Scientist: The target is catechol 2,3-dioxygenase from Bradyrhizobium, possibly just one domain of it, and the design is a 67-residue minibinder.

Target sequence: MLDDAPLTIGIDRVGLAVRDVALSRDFFCECLGWRTVEENQGYPAAFVSDGGGIVTLWQVEGLANCVPFNHRNNVGLRHLALKVANLGALEALHTRAAAWPGTVIELAPRRSSKGTKMRFMVREPGGTRIEFTCMAPAQ

Starting binder: GSFDAKAFLALPPEMIRKLLRAHRKYGTAEKLRLVREALKLRPDGPPFVREVERLIAEVEAREAAAQ

Predicted structure:
């Protein structure tokens, strides 16, 4: 009998097309505390990681004519959601992000509609939409 | 719209340094003036305020050159 388990075992990495790779890389590394993956020096994308996942950051090819990120009207990504350990870490990230140049807070920290998560949303300086989420405290 | 210079009151000094480096590269003189005023309220503020004043001059020069 064939095993019904999924043939994939997780997300290997996520590629984001961004307006400025340096802006996005500095956001992930300096605001979020991620690190650059040095092994891909000649690769046309920056690789960043928090130890649990990899994001690749690709410069849009035609900046003057690029299509802005639009989670409502563009087929593609609505957001990338990142797990945060707890509410304290979530609040610390929000404080950093709100002071970070080029970041827009698109949703202030709030409980999810089902009440099980706390989350907030940013548009990071390179133009993509990132959610941060953790388990909500009881009540 | 969502920029919060008051965050500089609560953040540890190492994060302040990271934020100032980011604002040097990518920020505006207008936002740096708000940051300067927030840093004045910290007990350890004077060295940061001196650094921000240098950054304001540098960023103003960059903004003027871009016009």

Where do they meet?

Colleague: Mainly at the target helix carrying T95 to A99, the following loop with W100 and P101, and another helix bearing L23, D26 and E30. All structures and binding effects here are computed, not measured. Each mutant is compared with the template, the best design so far, and every substitution is in the binder.

Scientist: F8, in the binder's first helix, rests on target A99. Does F8Y help, hurt or do neither?

Colleague: It is predicted to be neutral. Tyrosine keeps the contact and hydrogen-bonds to A99's backbone, but binder H23 loses its own bond there, so the changes may cancel.

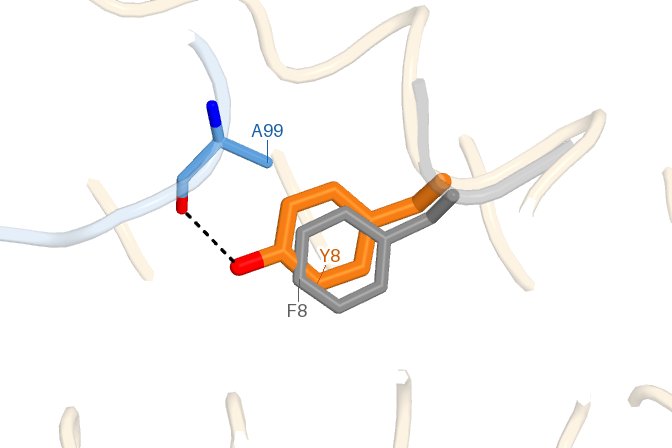
F8Y beside target A99, with the old side chain gray, the new one orange and target residues blue. Only one of the repeated predictions is pictured each time, with dashes for its possible hydrogen bonds; only those that persist from model to model count as bonds in the text.

Scientist: M15, in the second helix, lies against target R96 and W100. What does M15Q do to binding?

Colleague: Predicted binding weakens. Glutamine hydrogen-bonds to R96 but leaves W100, and binder K18 loses its salt bridge to target E30. The new bond apparently cannot repay those losses.

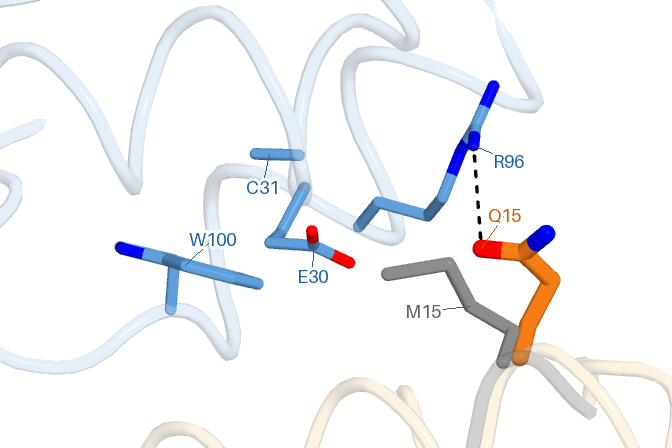
M15Q with target E30, C31, R96 and W100.

Scientist: G1 has no steady contact, while L19 touches target A99 and W100. Is the G1S/L19I mutant a weaker or stronger partner?

Colleague: Stronger, the prediction suggests, and it becomes the template. I19 keeps both contacts and S1 makes none. Binder K31 gains hydrogen bonds to the backbone of target A98 and W100, while binder S2 and D4 lose theirs to the target backbone. The binder may seat better, though neither substitution can be credited alone.

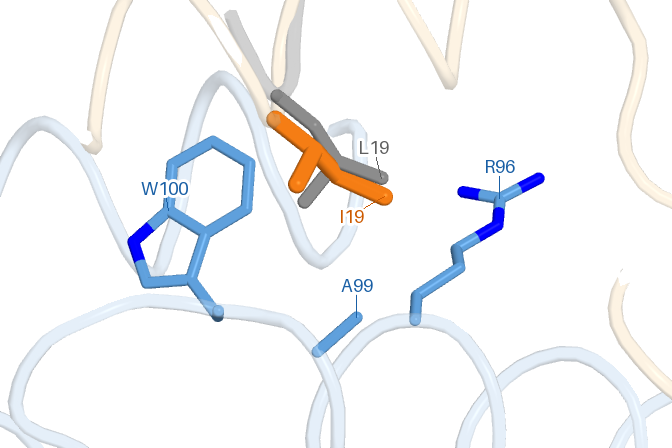
L19I with target R96, A99 and W100.

Scientist: M15 now touches just target R96. How would you rate M15Y?

Colleague: It is predicted to hurt. Tyrosine reaches target C31, R96 and W100 and bonds to R96's backbone, yet binder I19 loses target A99. The bulky ring may gain contacts at its neighbor's expense.

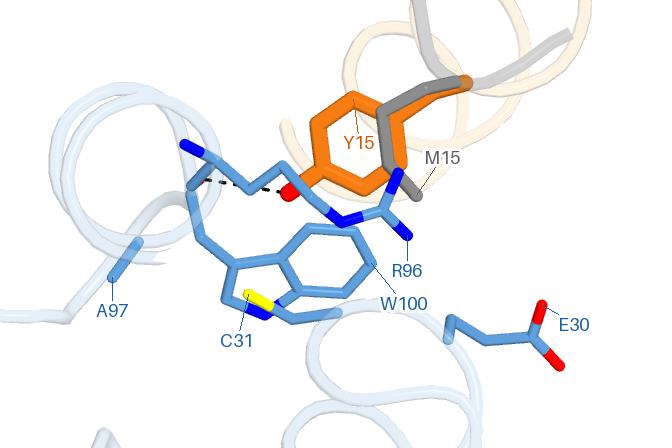
M15Y with target C31, R96 and W100.

Scientist: F8 touches target T95 and A99; H23 bonds to A99's backbone and meets target P101. What follows from F8N with H23I?

Colleague: Predicted binding becomes far weaker, with no reliable placement of the binder. Isoleucine cannot make histidine's hydrogen bond, and asparagine offers little nonpolar surface. Either could be responsible.

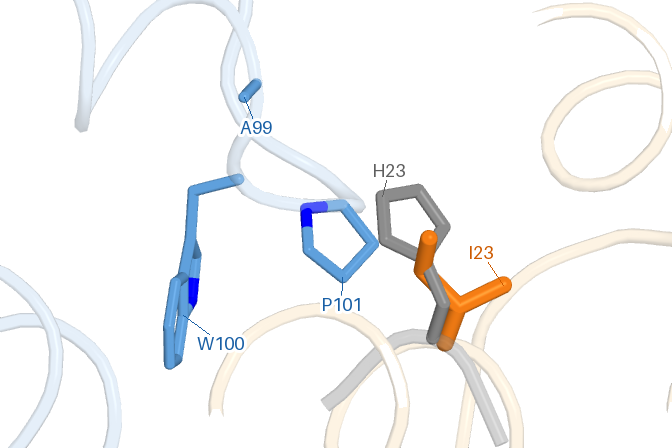
H23I with target A99, W100 and P101.

Scientist: F3 rests on target A98 and A99. K31, in the third helix, touches A99 and bonds to the backbone of target A98, W100 and T103. Is F3L/K31E weaker or stronger?

Colleague: Apparently neither, as modelled. Leucine keeps F3's contacts, while glutamate touches target P101 and bonds to the backbone of target G102. That alternative grip may explain why the charge reversal is tolerated.

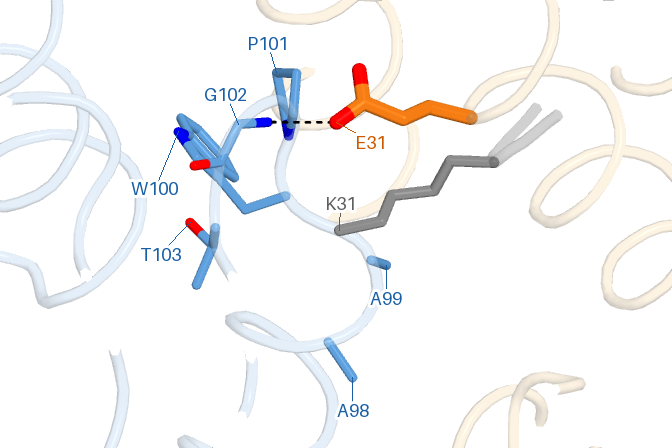
K31E with target A98 through T103.

Scientist: And how does F3R rate, at that same contact with target A98 and A99?

Colleague: Neutral in the prediction. Arginine finds no steady partner, so F3's contacts seem dispensable.

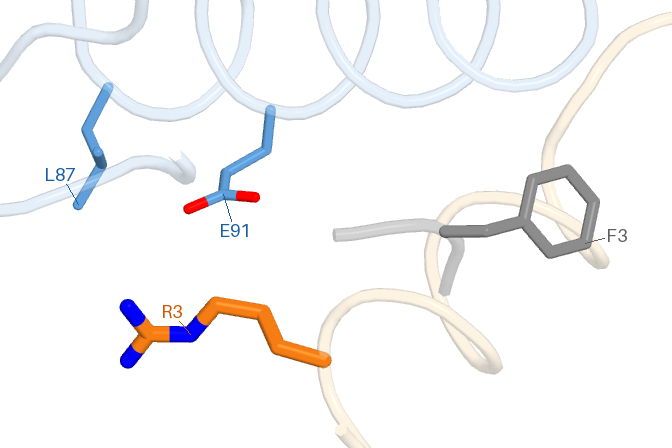
F3R with target L87 and E91, the old binder laid onto the new pose.

Scientist: A22 sits against target W100 and P101, and loop residue Y26 against target L23 and P101. What is the consequence of A22L with Y26L?

Colleague: Much weaker predicted binding, with no dependable pose. Leucine may be too large for alanine's space, though the change at 26 could also contribute.

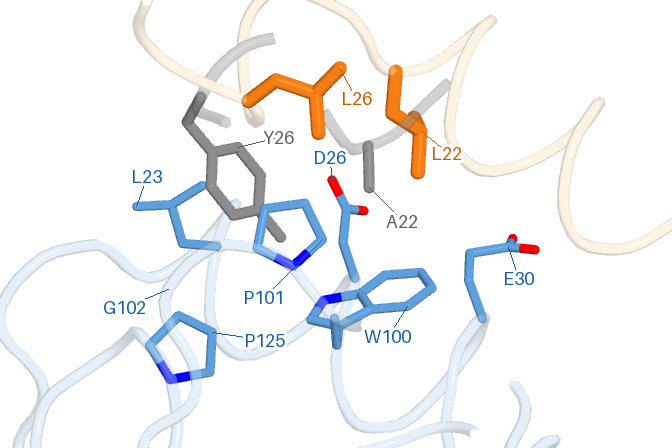
A22L and Y26L with target L23, D26, W100 and P101.

Scientist: A38, in the third helix, has no steady target contact. Does A38G make a weaker or stronger partner?

Colleague: Stronger, by prediction, and this is the new template. Glycine makes no contact either, but binder S2 now bonds to target H94 and touches target A108. Any effect is presumably indirect; the contacts don't show how it arises.

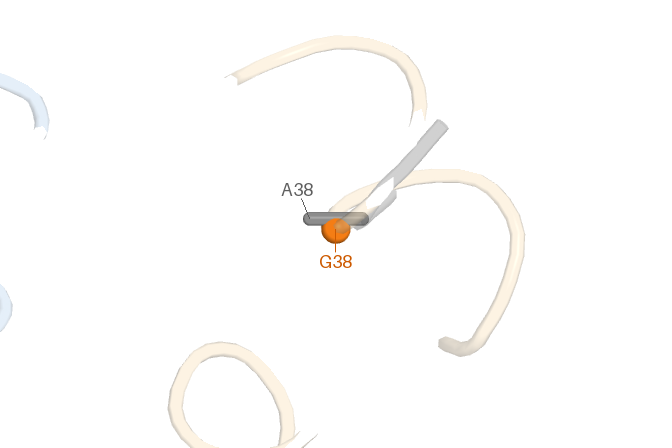
A38G, with no target residue close enough to be drawn.

Scientist: F8 still meets target T95 and A99, and Y26 target L23 and P101. Does F8K with Y26V help or hurt?

Colleague: It is predicted to hurt badly, leaving the binder's position uncertain. A charge beside a largely nonpolar patch and a short, branched side chain at 26 are both plausible causes.

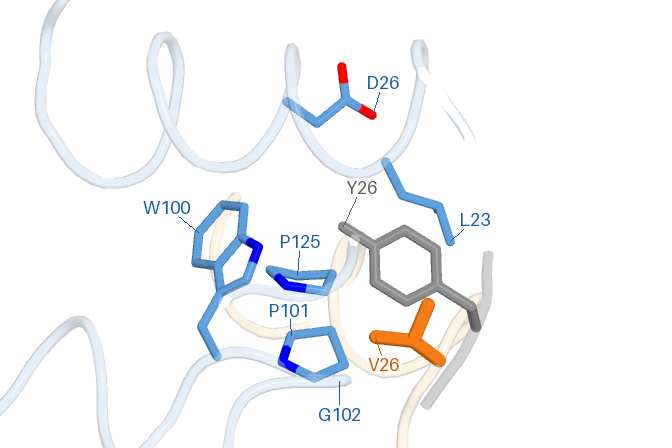
Y26V with target L23, D26 and P101, the mutant laid onto the earlier design's pose.

Scientist: K18 forms a salt bridge with target E30 and touches target W100. What happens with K18Y plus Y26R, again altering the contact with target L23 and P101?

Colleague: Modelled binding drops sharply. Y18 keeps W100 but loses the salt bridge, and R26 keeps only L23. Binder R21 pairs with E30 instead, which apparently does not make up for the losses.

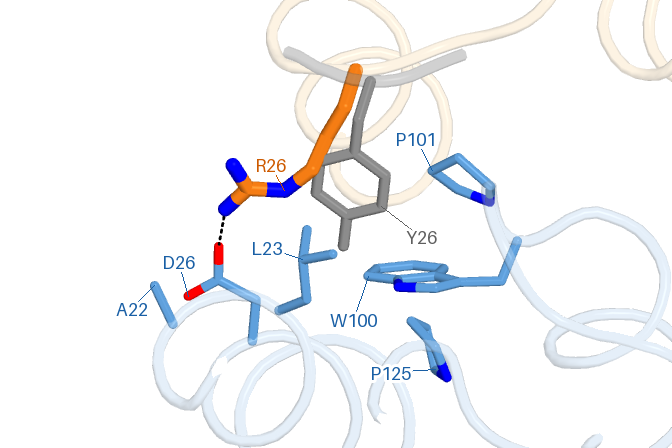
Y26R with target L23, D26, W100 and P101.

Scientist: I19 touches target A99 and W100, and H23 bonds to A99's backbone beside target P101. Is I19V/H23V weaker or stronger?

Colleague: Far weaker, the model suggests. The valines keep the nonpolar contacts, but the hydrogen bond disappears, and binder S2 and F3 lose contacts too. Histidine's missing bond is a likely cause, though it isn't isolated.

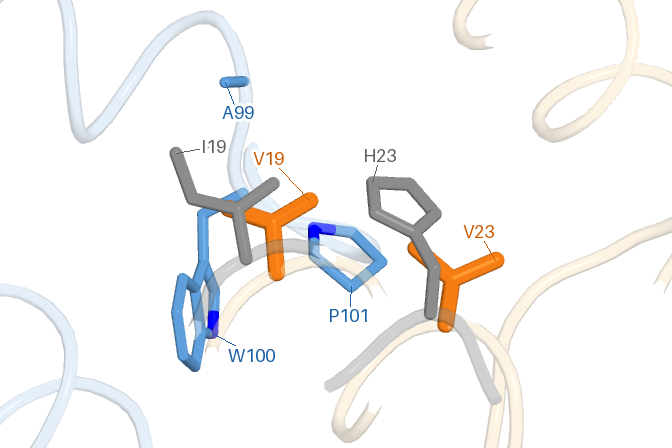
I19V and H23V with target A99, W100 and P101.

Scientist: Loop residue L11 touches target T95, while L39 has no steady contact. Your rating for L11V with L39A?

Colleague: It is predicted to help, and becomes the template. V11 only grazes T95, A39 makes no contact, binder F8 leaves target T95 and A99, and binder S2 leaves target A108. The contacts don't explain this gain.

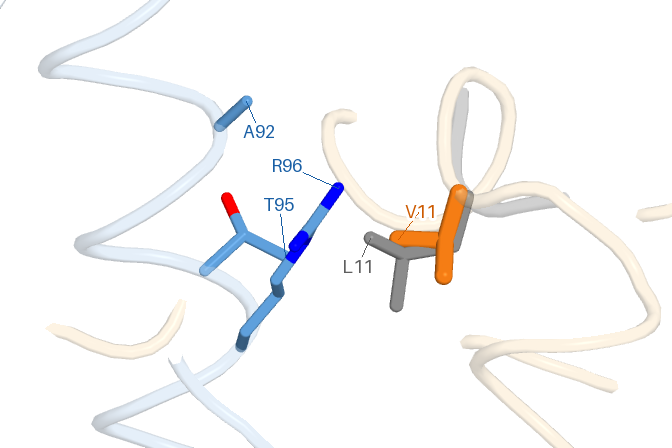
L11V with target A92, T95 and R96.

Scientist: Y26 now bonds to target W100 as well as touching target L23 and P101. What does Y26N do?

Colleague: Predicted binding is essentially unchanged. Asparagine loses the bond but still meets L23 and P101, so the aromatic ring appears unnecessary.

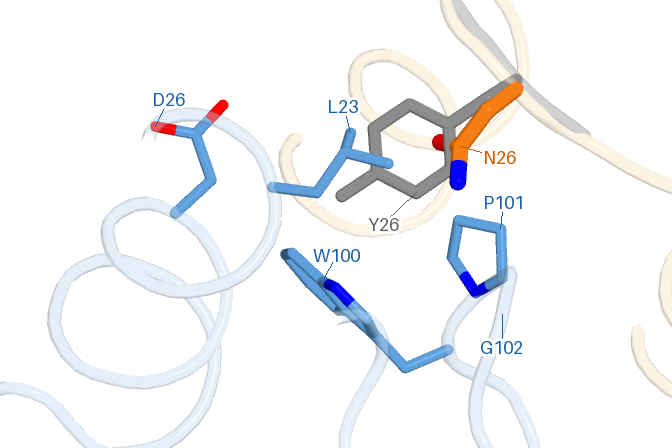
Y26N with target L23, W100 and P101.

Scientist: Neither I16 nor L55 steadily touches the target. Is I16V/L55I a weaker or stronger partner?

Colleague: Neither, according to the prediction. Both substitutions are conservative and stay off the interface, which probably explains it.

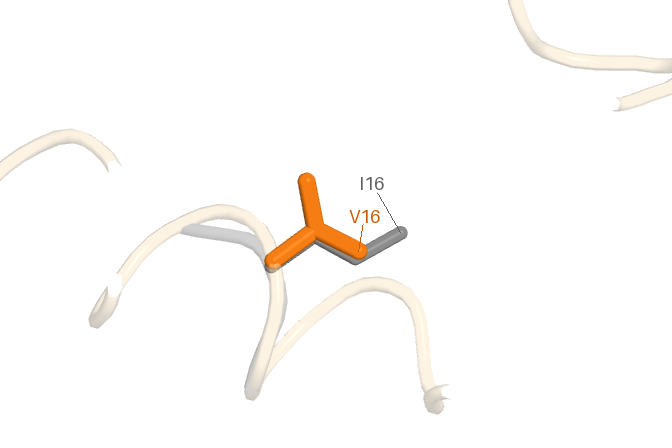
I16V, with no target residue close enough to be drawn.

Scientist: M15 touches target R96, and V35 just brushes target A99. How does M15Q with V35F rate?

Colleague: It is predicted to hurt greatly. Q15 stays on R96 and F35 settles against A99, but binder F3, A7 and K18 lose contacts with target A98, T95 and W100, respectively. M15Q was already unfavorable, and the large ring may add crowding.

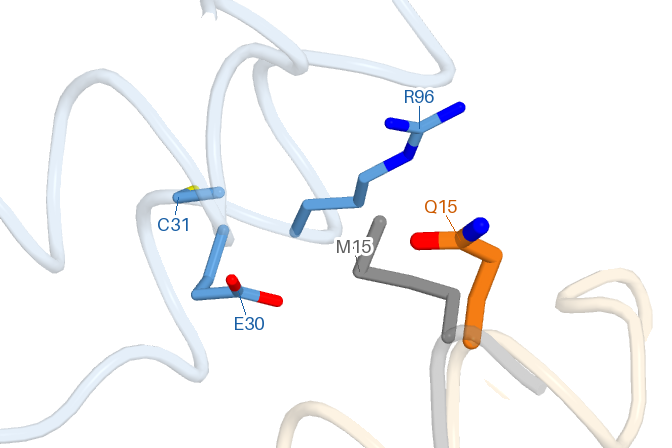
M15Q with target E30, C31 and R96.

Scientist: A7 touches target T95, and I19 target A99 and W100. What effect do A7Q and I19N have?

Colleague: Little or none on predicted binding. Q7 keeps T95, while N19 stays against W100 and bonds to A99's backbone. That bond may compensate for lost nonpolar contact.

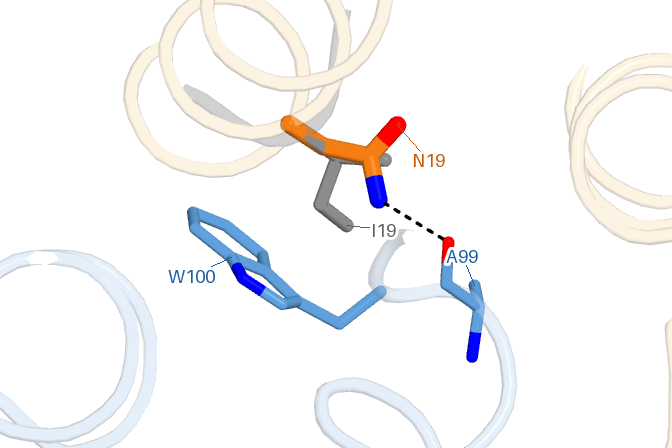
I19N with target A99 and W100.

Scientist: H23 bonds to the backbone of target A99 and touches target P101; K31 bonds to target A98, W100 and T103. Is H23M/K31T weaker or stronger?

Colleague: Much weaker, as computed, and the binder shifts. M23 retains only P101, and T31 has no steady contact. Losing these hydrogen bonds together probably unseats the binder from the end of the target helix.

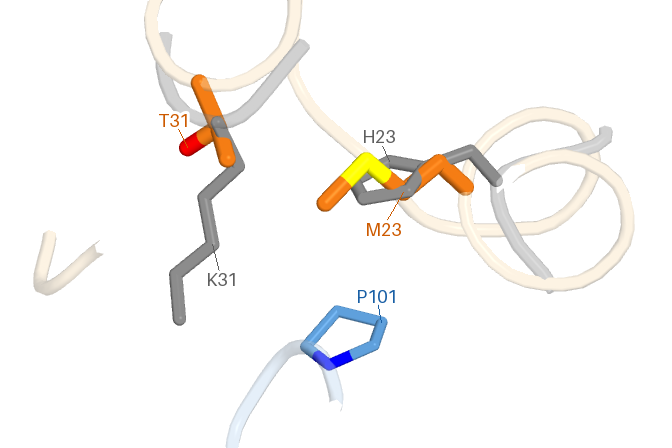
H23M and K31T with target P101, the old binder laid onto the new pose.

Scientist: A22 meets target W100 and P101, and Y26 meets both of those and target L23. Does A22P with Y26V help or hurt?

Colleague: It is predicted to hurt severely, and no trustworthy pose emerges. Proline may distort the second helix, but valine at 26 could share the blame.

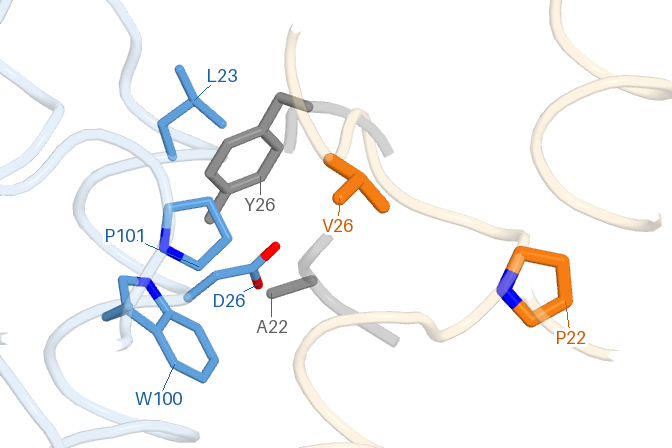
A22P and Y26V with target L23, D26, W100 and P101.

Scientist: Which design comes out best overall?

Colleague: The one carrying G1S, L11V, L19I, A38G and L39A. Its predicted binding is far better than the starting design's, and its interface is modelled with confidence.

Its sequence: SSFDAKAFLAVPPEMIRKILRAHRKYGTAEKLRLVREGAKLRPDGPPFVREVERLIAEVEAREAAAQ

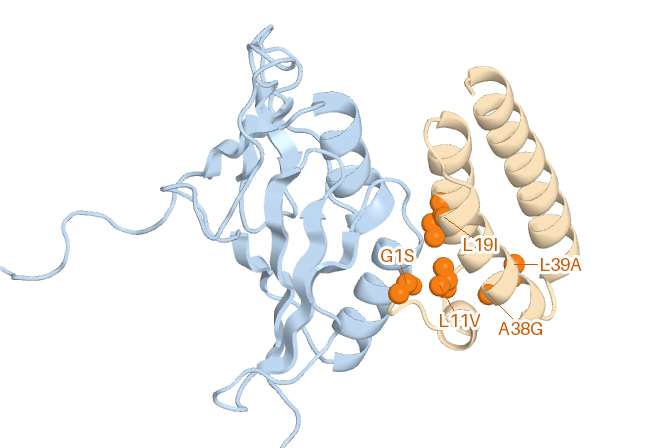
The final complex, with the target pale blue, the binder pale orange and side chains that differ from the start as orange spheres.

Scientist: So what does this target want from a binder?

Colleague: The predictions favor close nonpolar contact around target A99, W100 and P101, together with hydrogen bonds to the backbone there. In the binder, that means isoleucine at 19, small alanine at 22, histidine at 23 and a long polar side chain such as lysine at 31. Methionine at 15 suits target R96, while K18 and K25 pair with target E30 and D26. At 26, tyrosine or asparagine covers target L23 and P101. Position 3 is tolerant, and smaller residues at 11, 38 and 39 accompany predicted gains that the contacts leave largely unexplained.

The predictions argue against glutamine or tyrosine at 15. They also disfavor nonpolar replacements for H23, leucine or proline at 22, asparagine or lysine at 8, tyrosine at 18, leucine, valine or arginine at 26, threonine at 31 and phenylalanine at 35, although each of those appears only alongside another substitution.